# Substitutions in a minibinder for an excisionase family protein

The target is a DNA binding domain-containing protein of the excisionase family, from Geodermatophilus africanus: MKHWTTRLELDARVVESDRLVEVLGDYHPEVGLTLQGRAEVVITVVGESLRQALITAMAVVSEASEAEIFAVEIMPTEEFEGRRRLERVPHLLSVSEAAVALGISPQAIRQRLDIGTIAGTKIGSTWAIPQAEVHRLKAVAPKPAADRRANDGRR

The starting design is a 68-residue minibinder: MEKVRVIDLTLSAKKSADEIFDVVINYVSSYFDEFDDTYLKLDLENNTLEFRGTNKDGDGFEFRFIIR

Computed backbone of the complex, before any changes:
């Protein structure tokens, strides 16, 4: 028994997300928008094969919505969850870019990546560092003088 | 192993999942006697279909179809 995640893109103008979530309940639906403004529906289907799971996913979504399906993507749920972990870093910097942003050498960046004090993803022999990680590291670094915390009305 | 193919596959939003899958499987079966399918992506915006699997030896393969 295998779990398959199916991601569908629908015409957002005819989609009612509350209804989709209610109707699709047993398939653990997630409804959102793509960057292009299409409705995105993600469901999990149990099936013995990709074919069976795809047929089920398209049938249940078509019953839940009259919207035209513009795209369908299906894969084992484990693979989908793996991709999500990578996609949670939507803007990636090179070691050199991170070094400039943090004001330290590229070698120092690599050393911190190797020991884990900077979070990054290694793709082959190359490191990729999320911009969010760089922003986090800048936020914990010493800040300019604390005069920005003066909240009192000095007369 | 990766194969890119252009096929005459008239995909409309009205074709059933079975019809789409039959065309893809029939084509892929001309290259491999046995395989496990693990991924399919249909993209009507870009008129493409991607299909991936693993042959009996555990080697991954990918077919890409251009829809006309």

The site combines a target helix bearing L50, R51, L54 and I55 with a strand running from F70 to P76, and the target's R7, R38 and R83 lie nearby. The binder sets its first helix against the target helix and pairs its second strand with the target strand. All structures and binding effects here come from a prediction model's assessment of the interface, and none is measured.

## I25->L

Problem: Binder I25, in the first helix, has no consistent target contact. What does I25->L do?

Solution: Computed binding stays about level, and the starting design remains the running best. Leucine only grazes target R51, probably too lightly to matter.

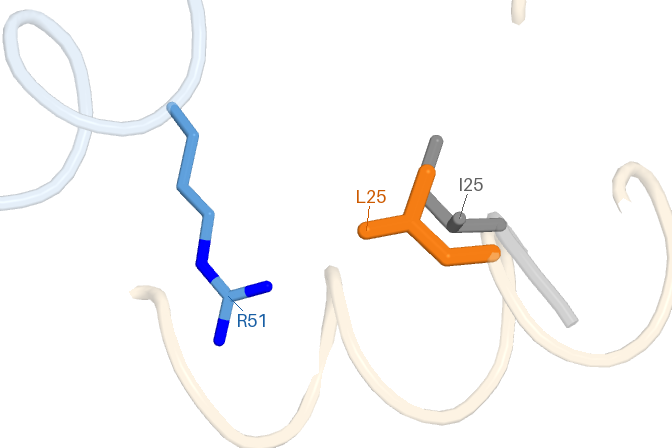
I25->L beside target R51, with the old side chain gray, the new one orange and target residues blue. Each close-up shows one of several predicted models, with close polar atoms joined by dashes; the discussion ignores those that don't recur across predictions.

## F21->N/D43->Y

Problem: Binder F21, in the first helix, rests on target L50 and R51, while binder D43, in the second strand, brushes target F70 and A71. How does F21->N/D43->Y fare?

Solution: It brings a predicted loss and is dropped. Y43 meets target A71 and binder L44 gains target I69, but N21 hardly reaches target L54. Losing the aromatic ring may outweigh the added contacts.

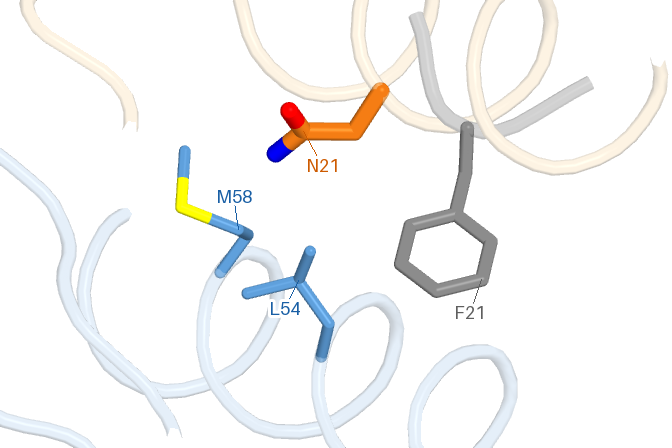
F21->N near target L54 and M58, with the old binder laid onto the new pose.

## T38->M/L40->E

Problem: In the binder's second strand, T38 skims several target residues, including W4 and M75. Binder L40 lies against target L50 and L54 and forms a backbone hydrogen bond with target I74. What follows from T38->M/L40->E?

Solution: Predicted affinity falls steeply, and neither substitution is kept. The binder can no longer be placed reliably. Burying glutamate among leucines is the likely cost, though methionine may contribute.

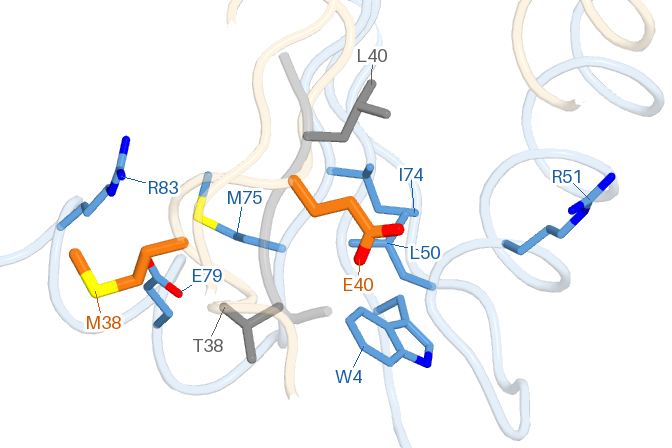
T38->M/L40->E laid onto the earlier pose, among target residues including W4, L50, I74 and M75.

## K41->V/E45->A

Problem: Binder K41, in the second strand, touches target E73 but sits near the similarly charged target R7. Binder E45, in the following loop, forms a salt bridge with target R38. What does K41->V/E45->A do?

Solution: Computed binding goes down, so the running best stands. V41 still touches target E73, and A45 makes a backbone hydrogen bond with target F70. The lost salt bridge may cost more than any relief from repulsion returns.

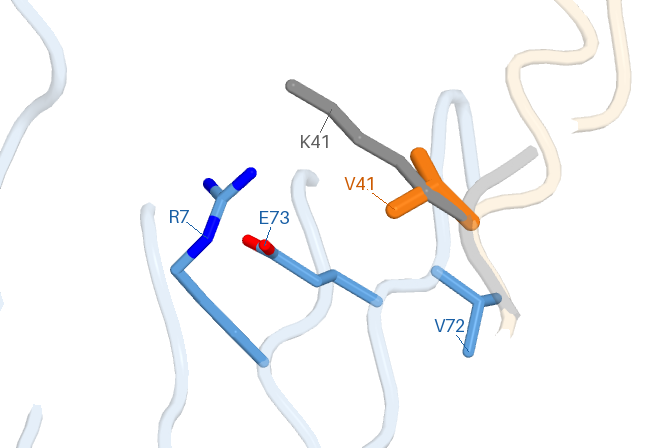
K41->V with target R7, V72 and E73.

## D43->F

Problem: Binder D43 makes only glancing contact with target F70 and A71. What happens with D43->F alone?

Solution: The predicted loss is large, and the variant is discarded. No dependable binding arrangement emerges. The light contacts of D43 do not explain this, especially as the earlier variant with tyrosine here stays docked.

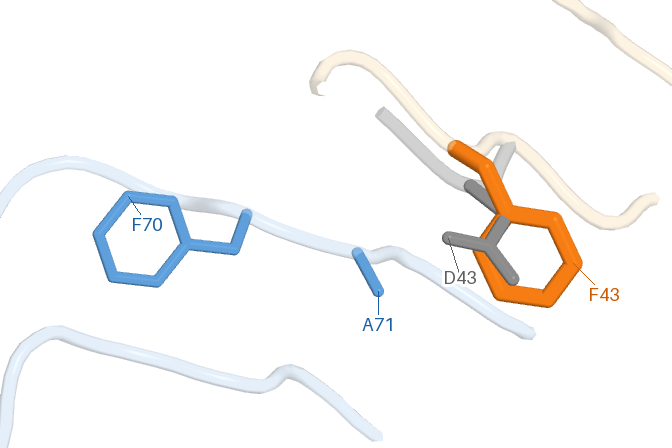
D43->F beside target F70 and A71.

## F21->D/R52->W

Problem: Binder F21 covers target L50 and R51, and binder R52, in the third strand, lies near the positive target R83. How does F21->D/R52->W compare?

Solution: Predicted affinity falls, and the pair is left behind. D21 forms a salt bridge with target R51 and touches target I55, while W52 finds no lasting partner. The binder shifts, bringing its V24, F32 and L44 against target R51, L50 and I69 respectively. These contacts apparently cannot replace the phenylalanine's packing, though W52 may share the blame.

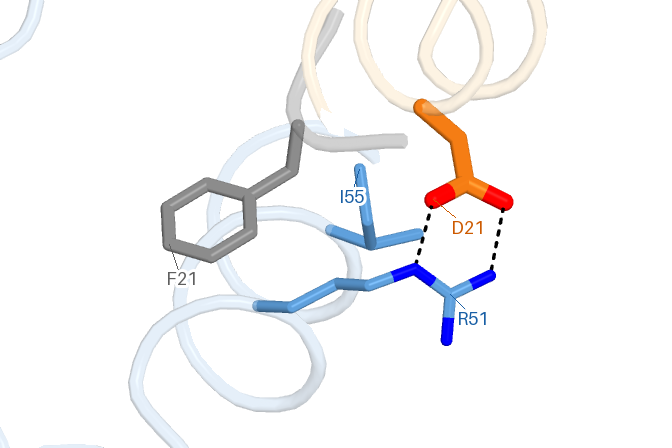
F21->D with target R51 and I55, the old binder laid onto the new pose.

## K41->R

Problem: Binder K41 leans on target E73, close to target R7. Does K41->R matter?

Solution: Computed binding is essentially unchanged, and lysine stays. Arginine keeps both the contact and the neighboring positive charge, which plausibly explains the tie.

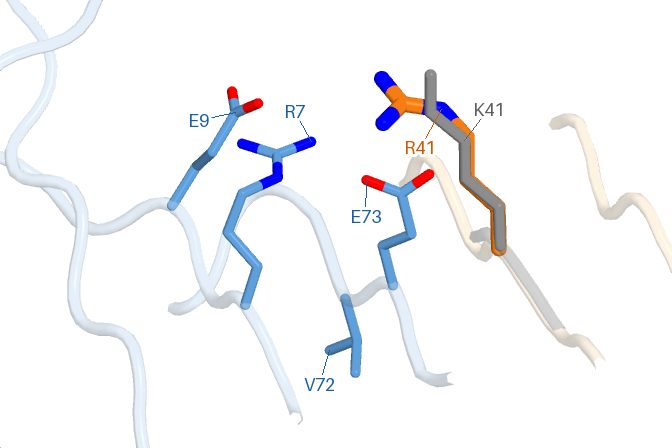
K41->R among target R7, E9, V72 and E73.

## Y39->W/L40->E

Problem: Binder Y39, in the second strand, hydrogen bonds to target E73 and also lies against target M75 and R83. Binder L40 sits on target L50 and L54. What comes of Y39->W/L40->E?

Solution: Computed binding goes down sharply, and the variant is rejected. Its position on the target is uncertain. Both variants containing E40 behave this way, suggesting that charge is unwelcome there, although neither isolates it.

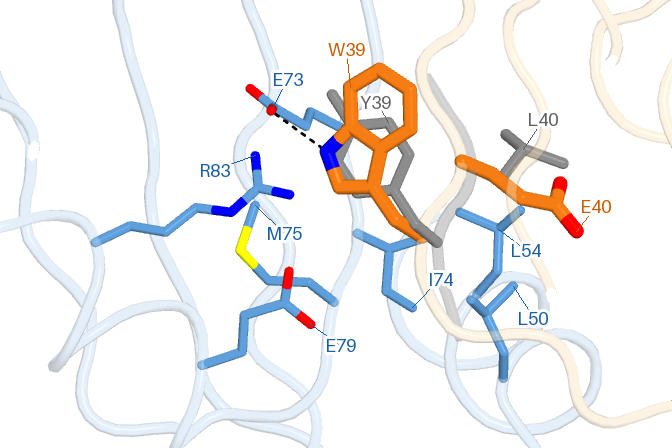
Y39->W/L40->E with target residues including L50, L54, E73 and M75.

## L42->M

Problem: Binder L42, in the second strand, shares a backbone hydrogen bond with target V72. What does L42->M change?

Solution: Predicted affinity holds about steady, and the substitution is not adopted. The bond persists, as expected of one that needs no side chain. Binder E45 trades packing against target R38 for target F70, apparently an even exchange.

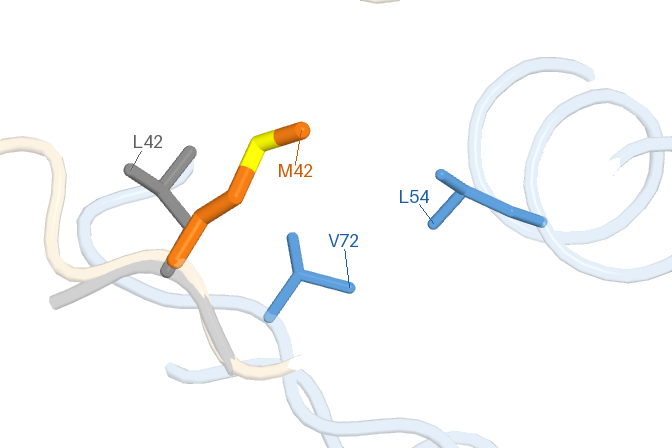
L42->M near target L54 and V72.

## T38->D/K41->L

Problem: Binder T38 lightly touches target W4, L50, I74, M75, P76 and E79, while binder K41 contacts target E73 near target R7. How does T38->D/K41->L fare?

Solution: A predicted gain makes this variant the running best. D38 remains peripheral, and L41 keeps the contact with target E73. Binder E45 gains a backbone hydrogen bond with target F70 and loses its packing against target R38. Removing the positive charge beside target R7 may help, with the earlier valine's benefit perhaps masked by E45->A, but neither substitution is tested alone.

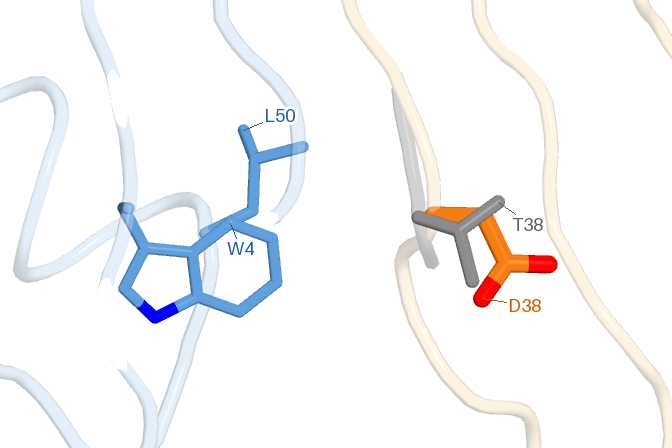
T38->D beside target W4 and L50.

## D18->M

Problem: Binder D18, in the first helix, forms a salt bridge with target R51 and touches target I55. What is the effect of D18->M?

Solution: Computed binding goes up, and M18 joins the running best. Methionine spreads across target R51, L54 and I55. Covering this largely nonpolar patch with a flexible hydrophobic chain seems worth more than the salt bridge.

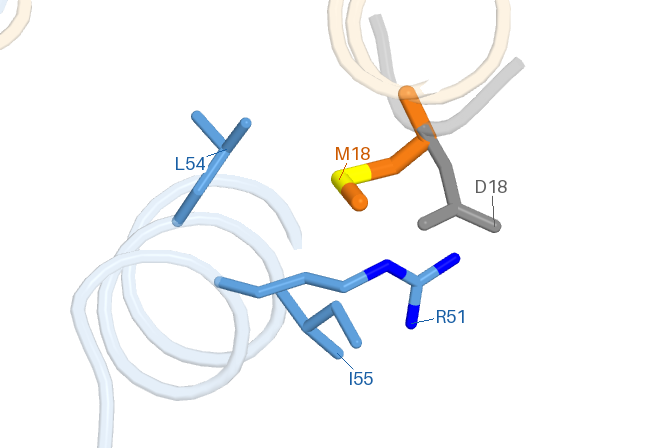
D18->M with target R51, L54 and I55.

## D37->P

Problem: Binder D37, early in the second strand, rests against target L50. What does D37->P do?

Solution: The result is a predicted loss, so aspartate stays. Proline only brushes target W4 and L50, although binder A17 gains target M58. The rigid ring may bend the strand away from its earlier fit.

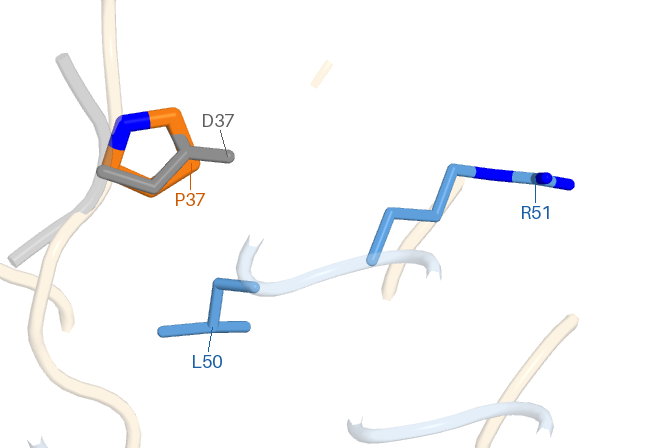
D37->P near target L50 and R51.

## D22->Q/Y39->D

Problem: Binder D22, in the first helix, forms a salt bridge with target R51. Binder Y39 hydrogen bonds to target E73 and lies on target M75. What follows from D22->Q/Y39->D?

Solution: Predicted affinity falls a long way, and both substitutions are dropped. The complex has no trustworthy arrangement. The pair removes a salt bridge and an aromatic contact while putting negative charge near target E73, and any of these could contribute.

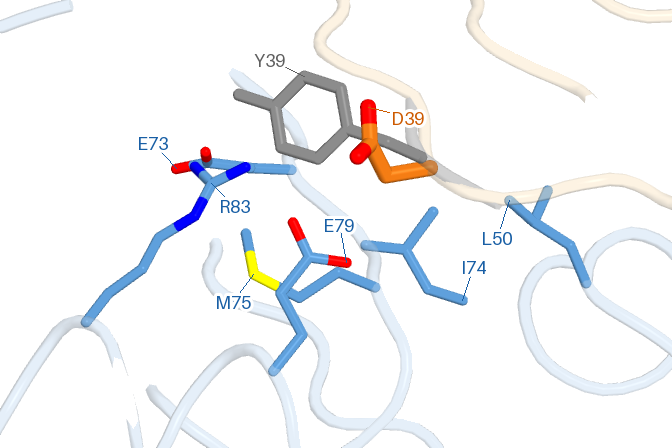
Y39->D among target residues including E73, M75 and R83.

## F21->K/L41->Y

Problem: Binder F21 now contacts target L50, R51 and L54, and binder L41 meets target E73. How does F21->K/L41->Y compare?

Solution: A large predicted loss leaves the running best in place. Y41 retains target E73, but K21 keeps only target L54. Binder M18 and D22 lose target R51, and binder L44 loses target I69, though binder E45 again nestles against target R38. Lysine probably suits this hydrophobic patch beside an arginine poorly, but its effect is not isolated.

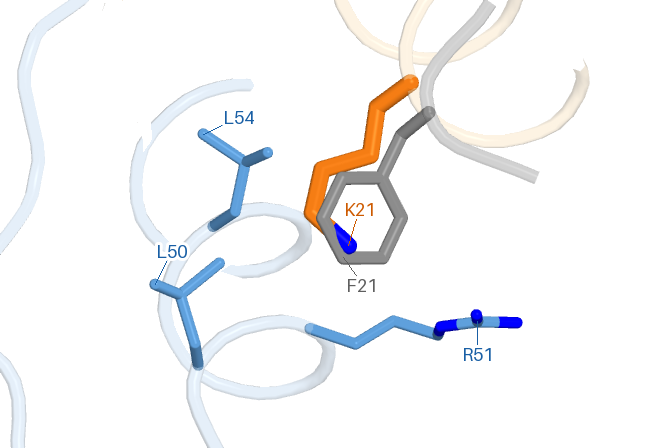
F21->K with target L50, R51 and L54.

## M1->G/L42->F

Problem: Binder M1, at the chain's start, has no regular target contact, and binder L42 bonds through its backbone to target V72. What does M1->G/L42->F do?

Solution: Predicted affinity rises, and both substitutions enter the running best. G1 stays out of the interface, F42 keeps the backbone bond, and binder L44 gains packing against target F70. The larger ring might settle the adjoining loop, but the contacts do not establish which substitution helps.

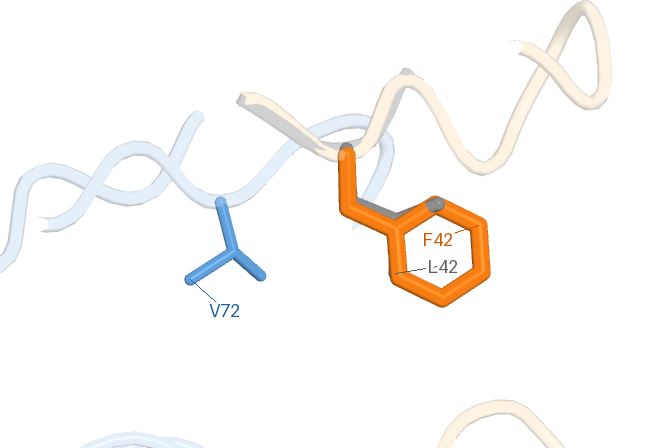
L42->F beside target V72.

## R5->F/V6->I

Problem: Binder R5 and V6, in the first strand, have no persistent contact with the target. What happens with R5->F/V6->I?

Solution: Computed binding goes down, and the pair is set aside. Neither new residue engages the target, so the contacts offer no explanation. An effect on the binder's own fold is possible.

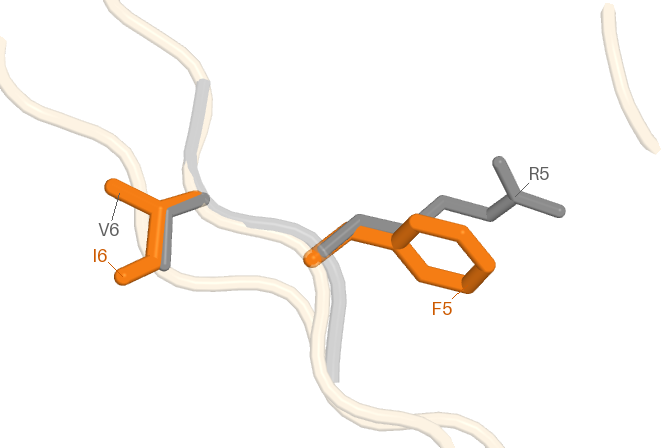
R5->F/V6->I, with no target residue close enough to draw.

## L40->P/L41->F

Problem: Binder L40 lies against target L50, L54 and I74, with a backbone hydrogen bond to the last, and binder L41 touches target E73. What comes of L40->P/L41->F?

Solution: The predicted loss is severe, and the variant is not kept. The binder sits differently, with neither new residue holding a target contact. Proline lacks a backbone amide hydrogen and probably disrupts strand pairing, though F41 may also play a part.

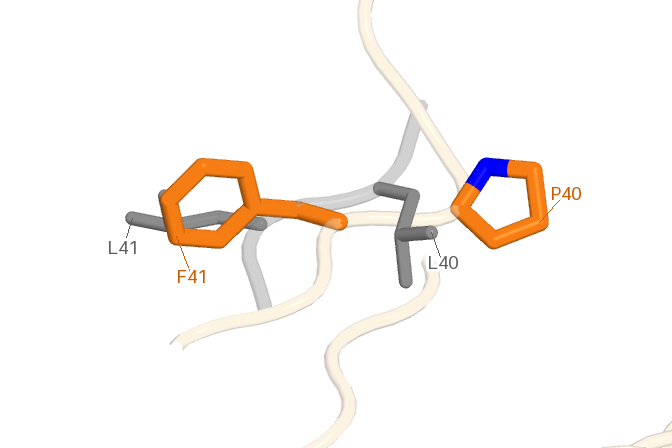
L40->P/L41->F, with the old binder laid onto the new pose and no target residue close enough to draw.

## The final design

The overall best carries M1->G/D18->M/T38->D/K41->L/L42->F, with a confidently modelled interface and computed binding far above that of the start.

Its sequence is: GEKVRVIDLTLSAKKSAMEIFDVVINYVSSYFDEFDDDYLLFDLENNTLEFRGTNKDGDGFEFRFIIR

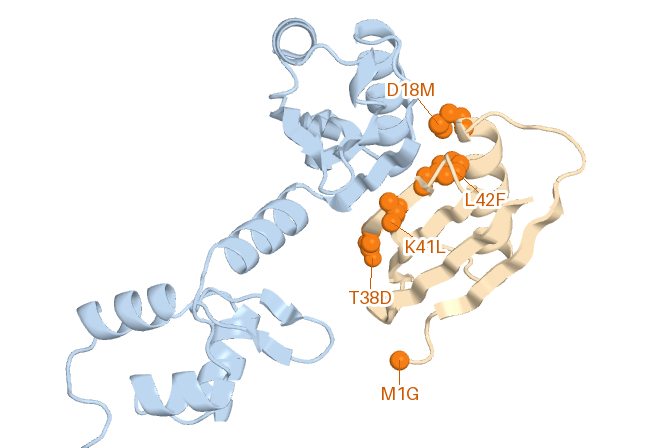
The whole final complex, with the target pale blue, the binder pale orange and side chains that differ from the start as orange spheres.

## What this target wants from a binder

The predictions favor hydrophobic cover for the target helix around L50, L54 and I55. The binder supplies it with a flexible methionine at 18, an aromatic ring at 21 and a leucine at 40. They also favor backbone pairing from binder positions 40, 42, 44 and 45 to target I74, V72 and F70.

Along that strand, the favored design has tyrosine at 39 against target E73 and M75, and uncharged leucine at 41 near target R7. Its D38, L41 and F42 each arrive as part of a pair, so their individual worth is uncertain. Around the edges, acidic binder D22 and E45 pair with target R51 and R38, and binder R52 pairs with target E79.

The predictions disfavor binder variants with polar or charged residues at 21, acids at 39 or 40, proline at 37 or 40, or phenylalanine at 43. Of these, only D37->P and D43->F are tested alone, so the other cautions are inferred from paired substitutions.